The binder, a nanobody, covers a patch of glycerol dehydratase from Vagococcus carniphilus made of helices, neighbouring strands and a loop. All structures and binding effects described here are computed, and none is measured in a laboratory.

Target sequence: MRVMVDLFVKPVIMFSYTKEVNQEIIQPILNGLEEEGIPFLLEEKEIMNINAEAYVGAVASSLQVGICCDEEMIVIHHKNLKEDEPYMMLTRYQTRPKEQLKNFGANAARLVKGIPFKVIE

Starting binder: QVQLVETGGGLVQAGGSLRLSCATSGFIFRFYIFGWYRQAPGKERELVASIYTDGSTQYADSVKGRFTISRDNAKNTISLEMNSLKPDDTAVYYCNIITLGSSGPDNWGQGTQVTVSS

Backbone model:
């Protein structure tokens, strides 16, 4: 009998990134998620379409939220949206203030919780 | 480069104990979910324990109550405490980052052999 792998994955936000992304740069976003207390699964992937991959993550997530980034943009998606219409996006995110990135990450968790979003200044 | 190196395996009598260790490098450890897997001869590799970023854990029914997974974010290590070992626990044990779908390059280490004799 196969061990059922799905039983070992607690509800998580799916967070995928391309191998070109520097983990140090996305750290503030991950800190924001962490401080809101919603677990996430961080995974490097070959990604051809950021919106599509975030949507795939949202569908795969029992929390219905997926995040995907490359070097240029980061997307928060939700299972109930159209694949090409993400919930939120942030372009040129690597040059933004760390607090702005932290609030963006927190907002993915807040989307799960259904509570007011932090301002992205 | 990502590396995971398993140690601590050995030969033990049934009812004995072992503690496995997994040293990691090449990534920011605290952000990843880890698991211990095992592969017995002729069988597929199976996940036996997992530990999330918040420290919460999950176990396969076959090891629940006997195995304990833990992580040390300061040392970038994952451990598996194995008690009340049975011959059916005989396998090569591996640690790895947990992923759900298609993955990038395999990060599997050599594993560490655990052999439980009756």
């Amino acid at each position: 009998m196969r061990v059922m792998v799905d039983l070992f994955v607690k509800p998580v936000i799916m967070f995928s990134y391309t191998k070109e992304v520097n983990q140090e740069i996305i750290q503030p976003i991950l800190n924001g998620l962490e401080e809101e207390g919603i677990p996430f699964l961080l995974e490097e992937k070959e990604i051809m379409n950021i919106n599509a991959e975030a949507y795939v993550g949202a569908v795969a997530s029992s929390l219905q939220v997926g995040i995907c980034c490359d070097e240029e943009m980061i997307v928060i998606h939700h299972k109930n949206l159209k694949e090409d219409e993400p919930y939120m996006m942030l372009t040129r995110y690597q040059t933004r203030p760390k607090e702005q990135l932290k609030n963006f990450g927190a907002n993915a968790a807040r989307l799960v919780k259904g509570i007011p979003f932090k301002v992205i200044e | 480069q990502v590396q995971l190196v398993e140690t601590g395996g050995g030969l033990v009598q049934a009812g004995g104990s072992l503690r496995l260790s997994c040293a990691t490098s090449g990534f920011i450890f605290r952000f990843y979910i880890f698991g211990w897997y095992r592969q017995a001869p002729g069988k597929e590799r199976e996940l036996v324990a997992s530990i999330y970023t918040d420290g919460s854990t999950q176990y396969a029914d076959s090891v629940k109550g006997r195995f304990t997974i833990s992580r040390d974010n300061a040392k970038n290590t994952i451990s598996l405490e194995m008690n009340s070992l049975k011959p059916d626990d005989t396998a090569v044990y591996y640690c790895n980052i947990i992923t759900l779908g298609s993955s990038g390059p395999d990060n599997w280490g050599q594993g560490t052999q655990v052999t439980v004799s009756s």

Numbering runs sequentially along each chain, without an antibody scheme. At the start, the binder's CDR1 meets target Q23, Q27 and F40, CDR2 meets target K10, and CDR3 meets target E43. Each trial changes binder residues in the parent sequence, the best design so far.

## Trial 1

Is binding stronger or weaker with I28L, F31W, S56R and G101P?

Prediction: Much weaker. In the parent, binder I28 and F31 rest against target Q23, Q27, L30 and F40, S56 hydrogen-bonds to target K10, and G101 grazes target E43. The variant cannot be placed reliably. Tryptophan's bulk, arginine's charge beside a lysine or proline's rigidity could each contribute.

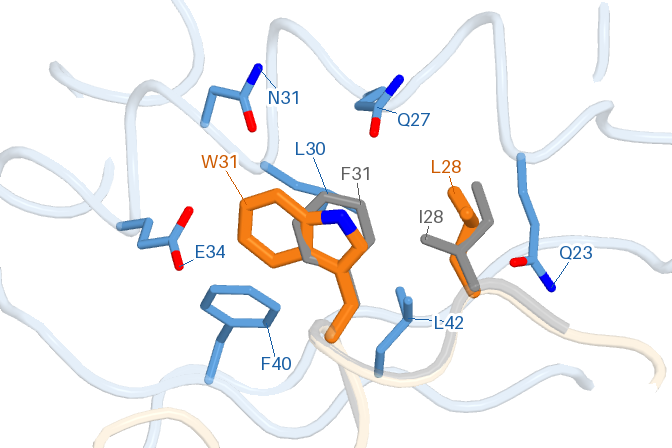
F31W and I28L overlaid on the parent's pose near target Q23, Q27 and F40, with old side chains gray, new ones orange and target residues blue. In every panel, a dashed line is a polar contact in that particular model; the text follows the consensus of the predictions, so the two can differ.

## Trial 2

Do I28L, F31Y, Y59N and S102G help, hurt or leave binding alone?

Prediction: They help. Binder L28 keeps the backbone hydrogen bond to target Q23 and adds contact with Q27. Binder Y31 retains target Q27, L30 and F40 and reaches E34, plausibly because a ring with a polar tip suits this mixed surface. N59 and G102 only brush the target, and binder R30 loses its hydrogen bond to target N31. The changes share the credit and all enter the parent sequence.

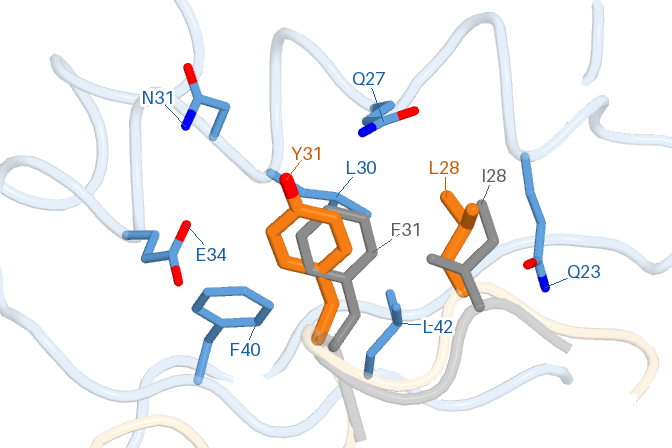
F31Y and I28L beside target Q23, Q27, L30, E34 and F40.

## Trial 3

Do Y32F and I98L reduce affinity?

Prediction: Yes, sharply. Without its hydroxyl, binder position 32 still touches target L42 but cannot hydrogen-bond to target Y17 and Q23. In CDR3, position 98 leaves target F8 and merely skims V9 and L41. The lost hydrogen bonds are a likely cost, though neither change is isolated.

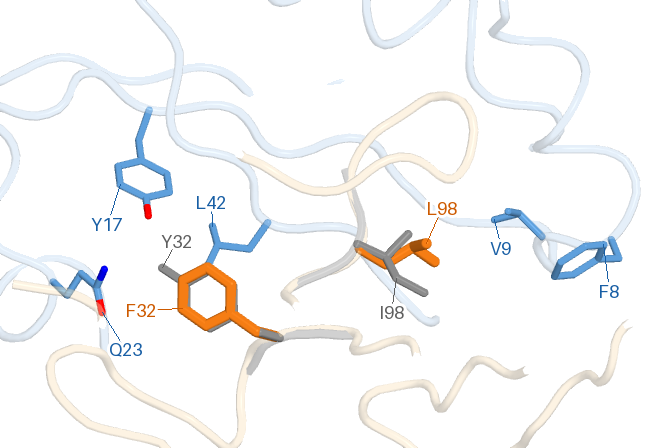
Y32F and I98L with target F8, Y17, Q23 and L42.

## Trial 4

What does Y52L do to affinity?

Prediction: It lowers it. The binder's CDR2 tyrosine lies against target F8, K10 and V12 and hydrogen-bonds to the K10 backbone. Leucine keeps only F8, and binder S56 also loses its bond to K10. A long aromatic side chain appears to span this loop better.

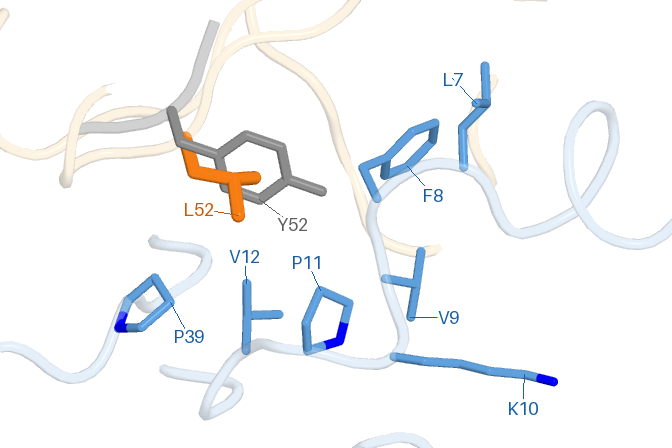
Y52L near target F8, K10 and V12.

## Trial 5

Which word fits binding after R30N, Y32V, T99M and L100N: stronger or weaker?

Prediction: Weaker, by a wide margin. No dependable pose emerges. The changes remove the side chains behind binder R30's salt bridge to target E34, Y32's hydrogen bonds, T99's contact with target E43 and L100's with target M14 and A60. Any of these losses might matter.

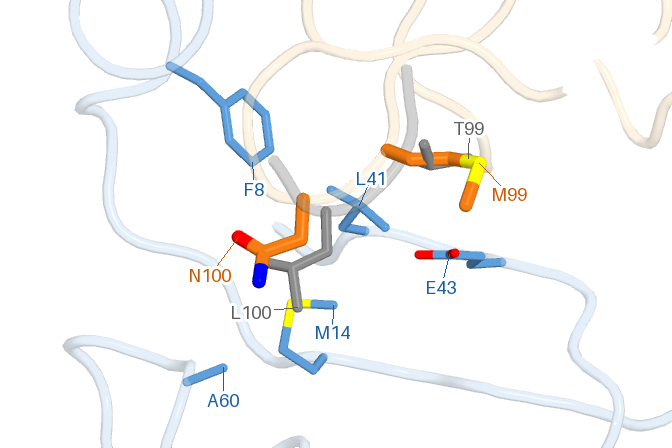
L100N and T99M overlaid on the parent's pose near target M14, L41 and E43.

## Trial 6

How do L28R and L100A rate: helpful, harmful or neutral?

Prediction: Very harmful. A charged side chain replaces the leucine against target Q23 and Q27, and a methyl group replaces the one against target M14 and A60. The variant's position is uncertain, so contacts cannot apportion the blame.

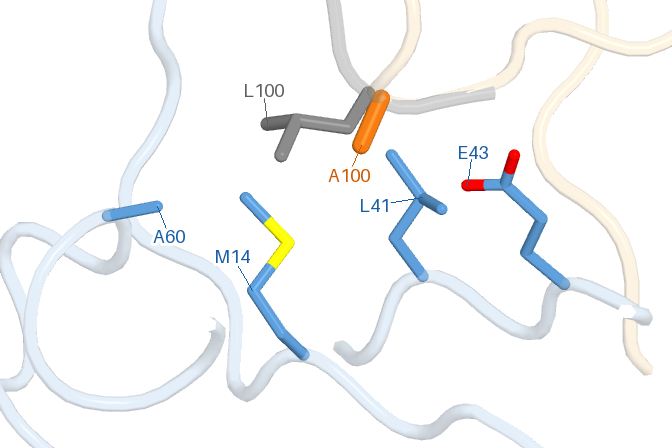
L100A near target M14, L41, E43 and A60.

## Trial 7

Does N59D reduce affinity?

Prediction: No, it seems steady. In CDR2, asparagine only grazes target L7, and aspartate makes no lasting contact. This peripheral position apparently tolerates the charge. The parent keeps N59.

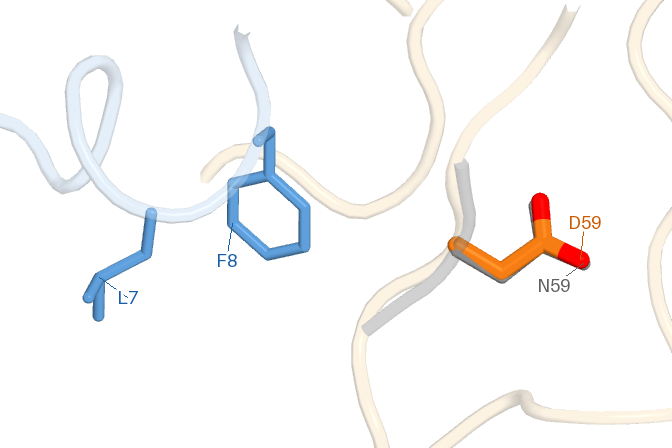
N59D near target L7 and F8.

## Trial 8

What happens to affinity with Y31F, Y52K, I98V and G101M?

Prediction: It falls steeply. The parent's Y31 reaches target E34, Y52 spans the K10 loop, I98 touches target F8 and G101 brushes target M4. The variant has no trustworthy pose. Y52K is a reasonable suspect, since it removes the ring and puts a positive charge near target K10.

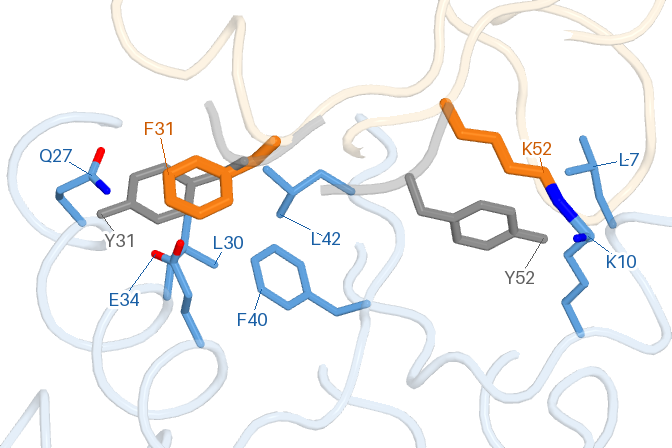
Y31F and Y52K with target K10, Q27, E34 and F40.

## Trial 9

Is the Y52L and S103G variant a stronger or weaker binder?

Prediction: Far weaker. Binder Y52's ring again leaves the target's K10 loop, and this time no reliable pose remains. Y52L alone costs less, so S103G seems to add damage. The serine's faint contact with target M4 hardly explains that, although glycine may loosen CDR3.

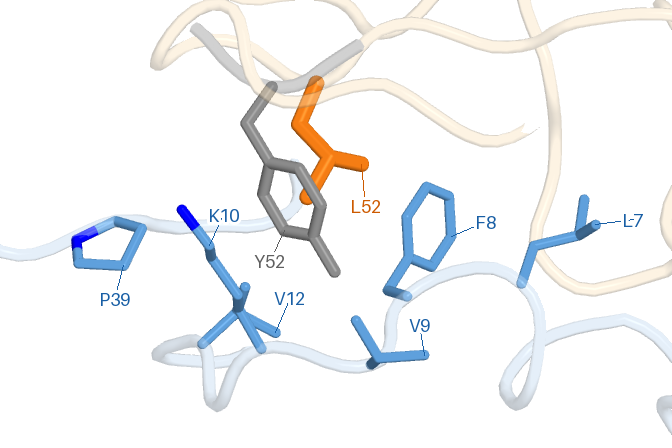
Y52L beside target F8, K10 and V12.

## Trial 10

Does L100G help, hurt or make no difference?

Prediction: It helps. Glycine gives up contact with target M14 and A60 but keeps the backbone hydrogen bond to target E43. Binder I33 and Y52 also lose target F8. These losses do not explain the gain; perhaps glycine lets CDR3 settle more comfortably. G100 joins the parent sequence.

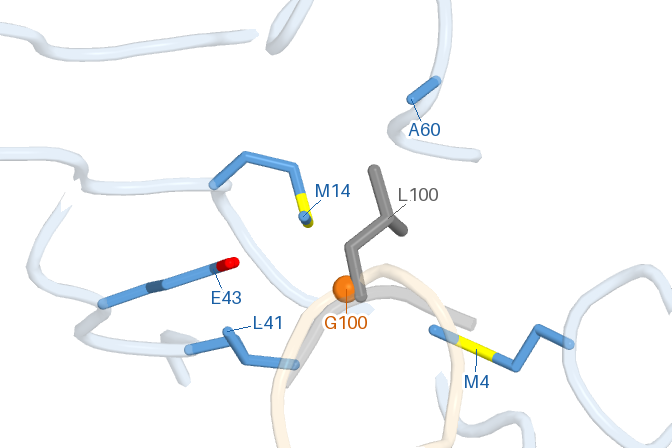
L100G near target M14, E43 and A60.

## Trial 11

Is affinity reduced by F34M and I98V?

Prediction: No, it seems to increase. Binder position 34 has no persistent target contact before or after, and position 98 only skims target L41 in both. Binder Y31 gains contact with target N31, suggesting an indirect effect on how the loops sit. Both changes carry forward. I98V also appears in trial 8, a reminder that a group's outcome need not describe each member.

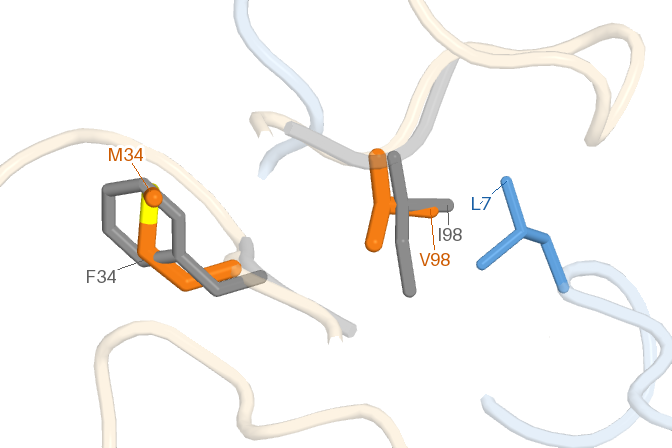
I98V and F34M with target L7.

## Trial 12

What does G102L do to affinity?

Prediction: It lowers it greatly. This CDR3 position trades a faint touch on target V3 for one on R2, while binder Y31 loses target N31 and E34. Leucine may restrict the loop's shape and shift the binder, with little contact gained in return.

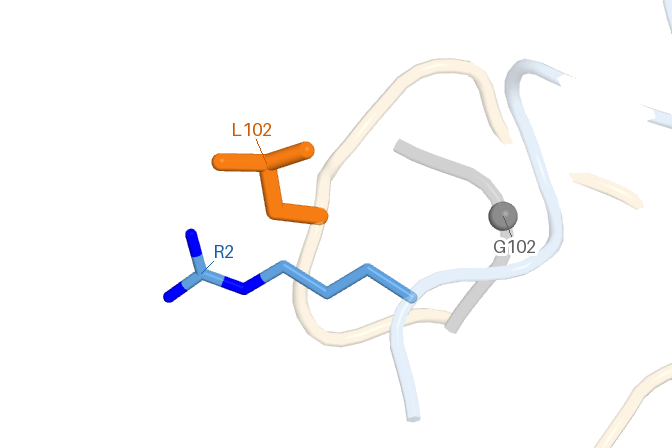
G102L near target R2, with the old binder overlaid on the new pose.

## Trial 13

Stronger or weaker: how does the L28N and Y52F variant bind?

Prediction: Much weaker. Binder F52 preserves contact with target K10 and V12, but N28 loses the backbone bond to target Q23 and scarcely reaches Q23 or Q27. Binder Y31 swaps its snug fit against target N31 and E34 for a hydrogen bond to N31. This points toward L28N without clearing Y52F.

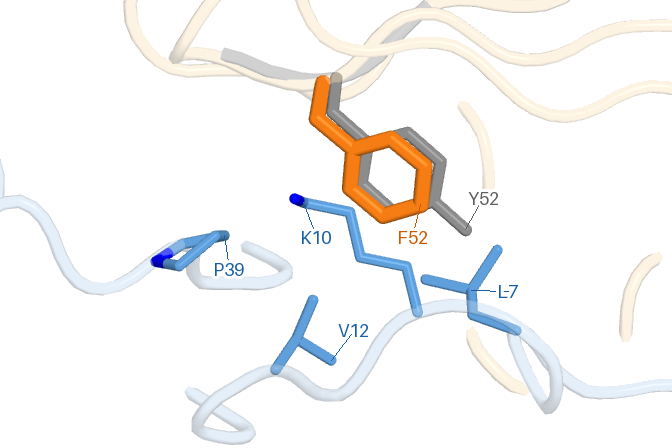
Y52F beside target K10 and V12.

## Trial 14

Is L28R helpful, harmful or neutral?

Prediction: Strongly harmful. Arginine hydrogen-bonds to target Q27 and the Q23 backbone, but leucine's own backbone bond and close fit against Q27 disappear. Binder Y31 again loses target N31 and E34. New hydrogen bonds apparently cannot make up for a disturbed CDR1, and this change may also account for much of trial 6.

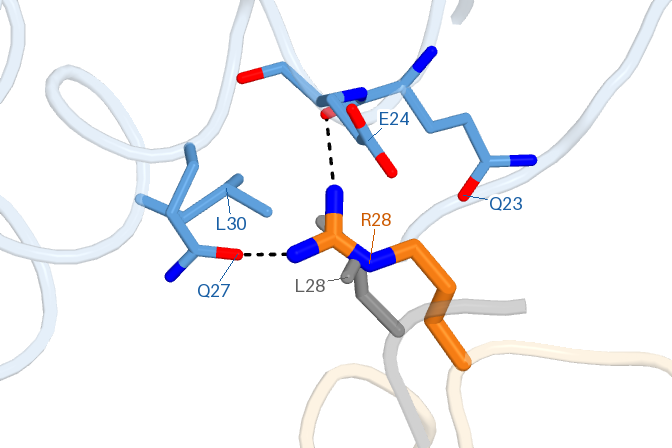
L28R beside target Q23 and Q27.

## Trial 15

Do S56V and G100Y reduce affinity?

Prediction: No, it stays about level. Binder V56 replaces a hydrogen bond to target K10 with nonpolar contact. Y100 keeps the backbone bond to target E43 and adds M4, M14 and A60, while binder Y52 and Q58 gain bonds to the target backbone. The changes may offset each other, or the extra contacts may add little. Neither is kept.

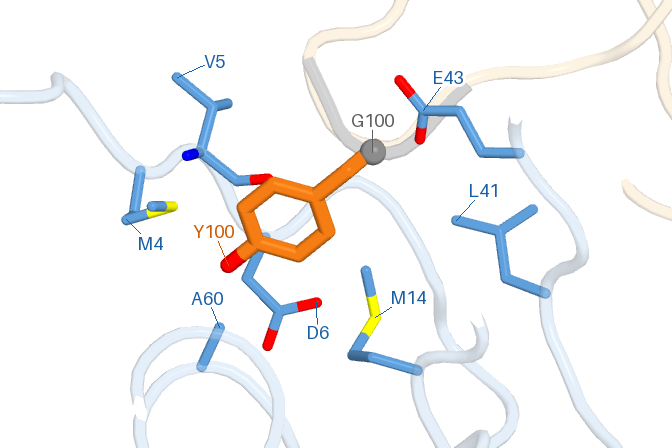
G100Y among target M4, M14, E43 and A60.

## Trial 16

How do L28V, S50K, D54E and I97V affect affinity?

Prediction: They lower it severely. In the parent, L28 lies against target Q23 and Q27, D54 forms a salt bridge with target K10, S50 has no stable contact and I97 grazes target L42. The variant cannot be positioned with confidence. A shorter residue at 28, an added lysine or a lengthened salt-bridge partner could be responsible.

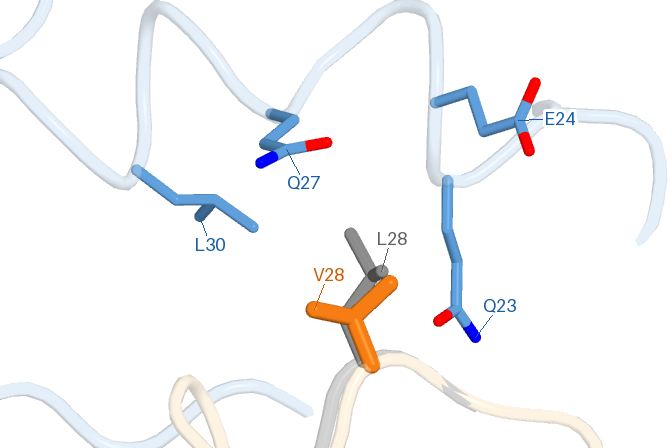
L28V overlaid on the parent's pose near target Q23 and Q27.

## What the predictions favor

The best design comes from trial 11 and carries I28L, F31Y, F34M, Y59N, I98V, L100G and S102G. It has a confidently modelled interface and is predicted to bind far better than the start.

Final binder: QVQLVETGGGLVQAGGSLRLSCATSGFLFRYYIMGWYRQAPGKERELVASIYTDGSTQNADSVKGRFTISRDNAKNTISLEMNSLKPDDTAVYYCNIVTGGGSGPDNWGQGTQVTVSS

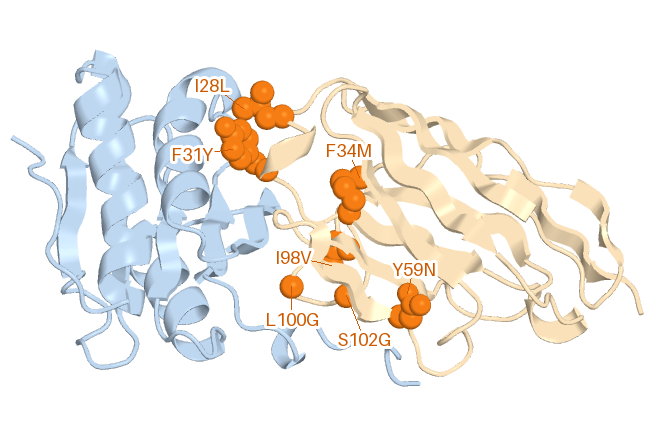
The final complex, with the target pale blue, the binder pale orange and side chains that differ from the start as orange spheres.

In CDR1, the predictions favor leucine at 28 against target Q23 and Q27, arginine at 30 paired with target E34, and tyrosine at 31 across the helix and target F40. Tyrosine at 32 offers a ring to target L42 and a hydroxyl to Y17 and Q23, while nonpolar I33 meets target L41.

In CDR2, they favor tyrosine at 52 over target K10 and V12, with binder D54 and S56 supplying acidic and polar partners for K10. In CDR3, binder T99 and the backbone at 100 hold target E43, and glycine is preferred to leucine at both 100 and 102.

The clearest changes to avoid are arginine at 28 and leucine at 52 or 102. Removing the hydroxyl at 32 or placing asparagine at 28 also looks risky, though both are tested only alongside another change.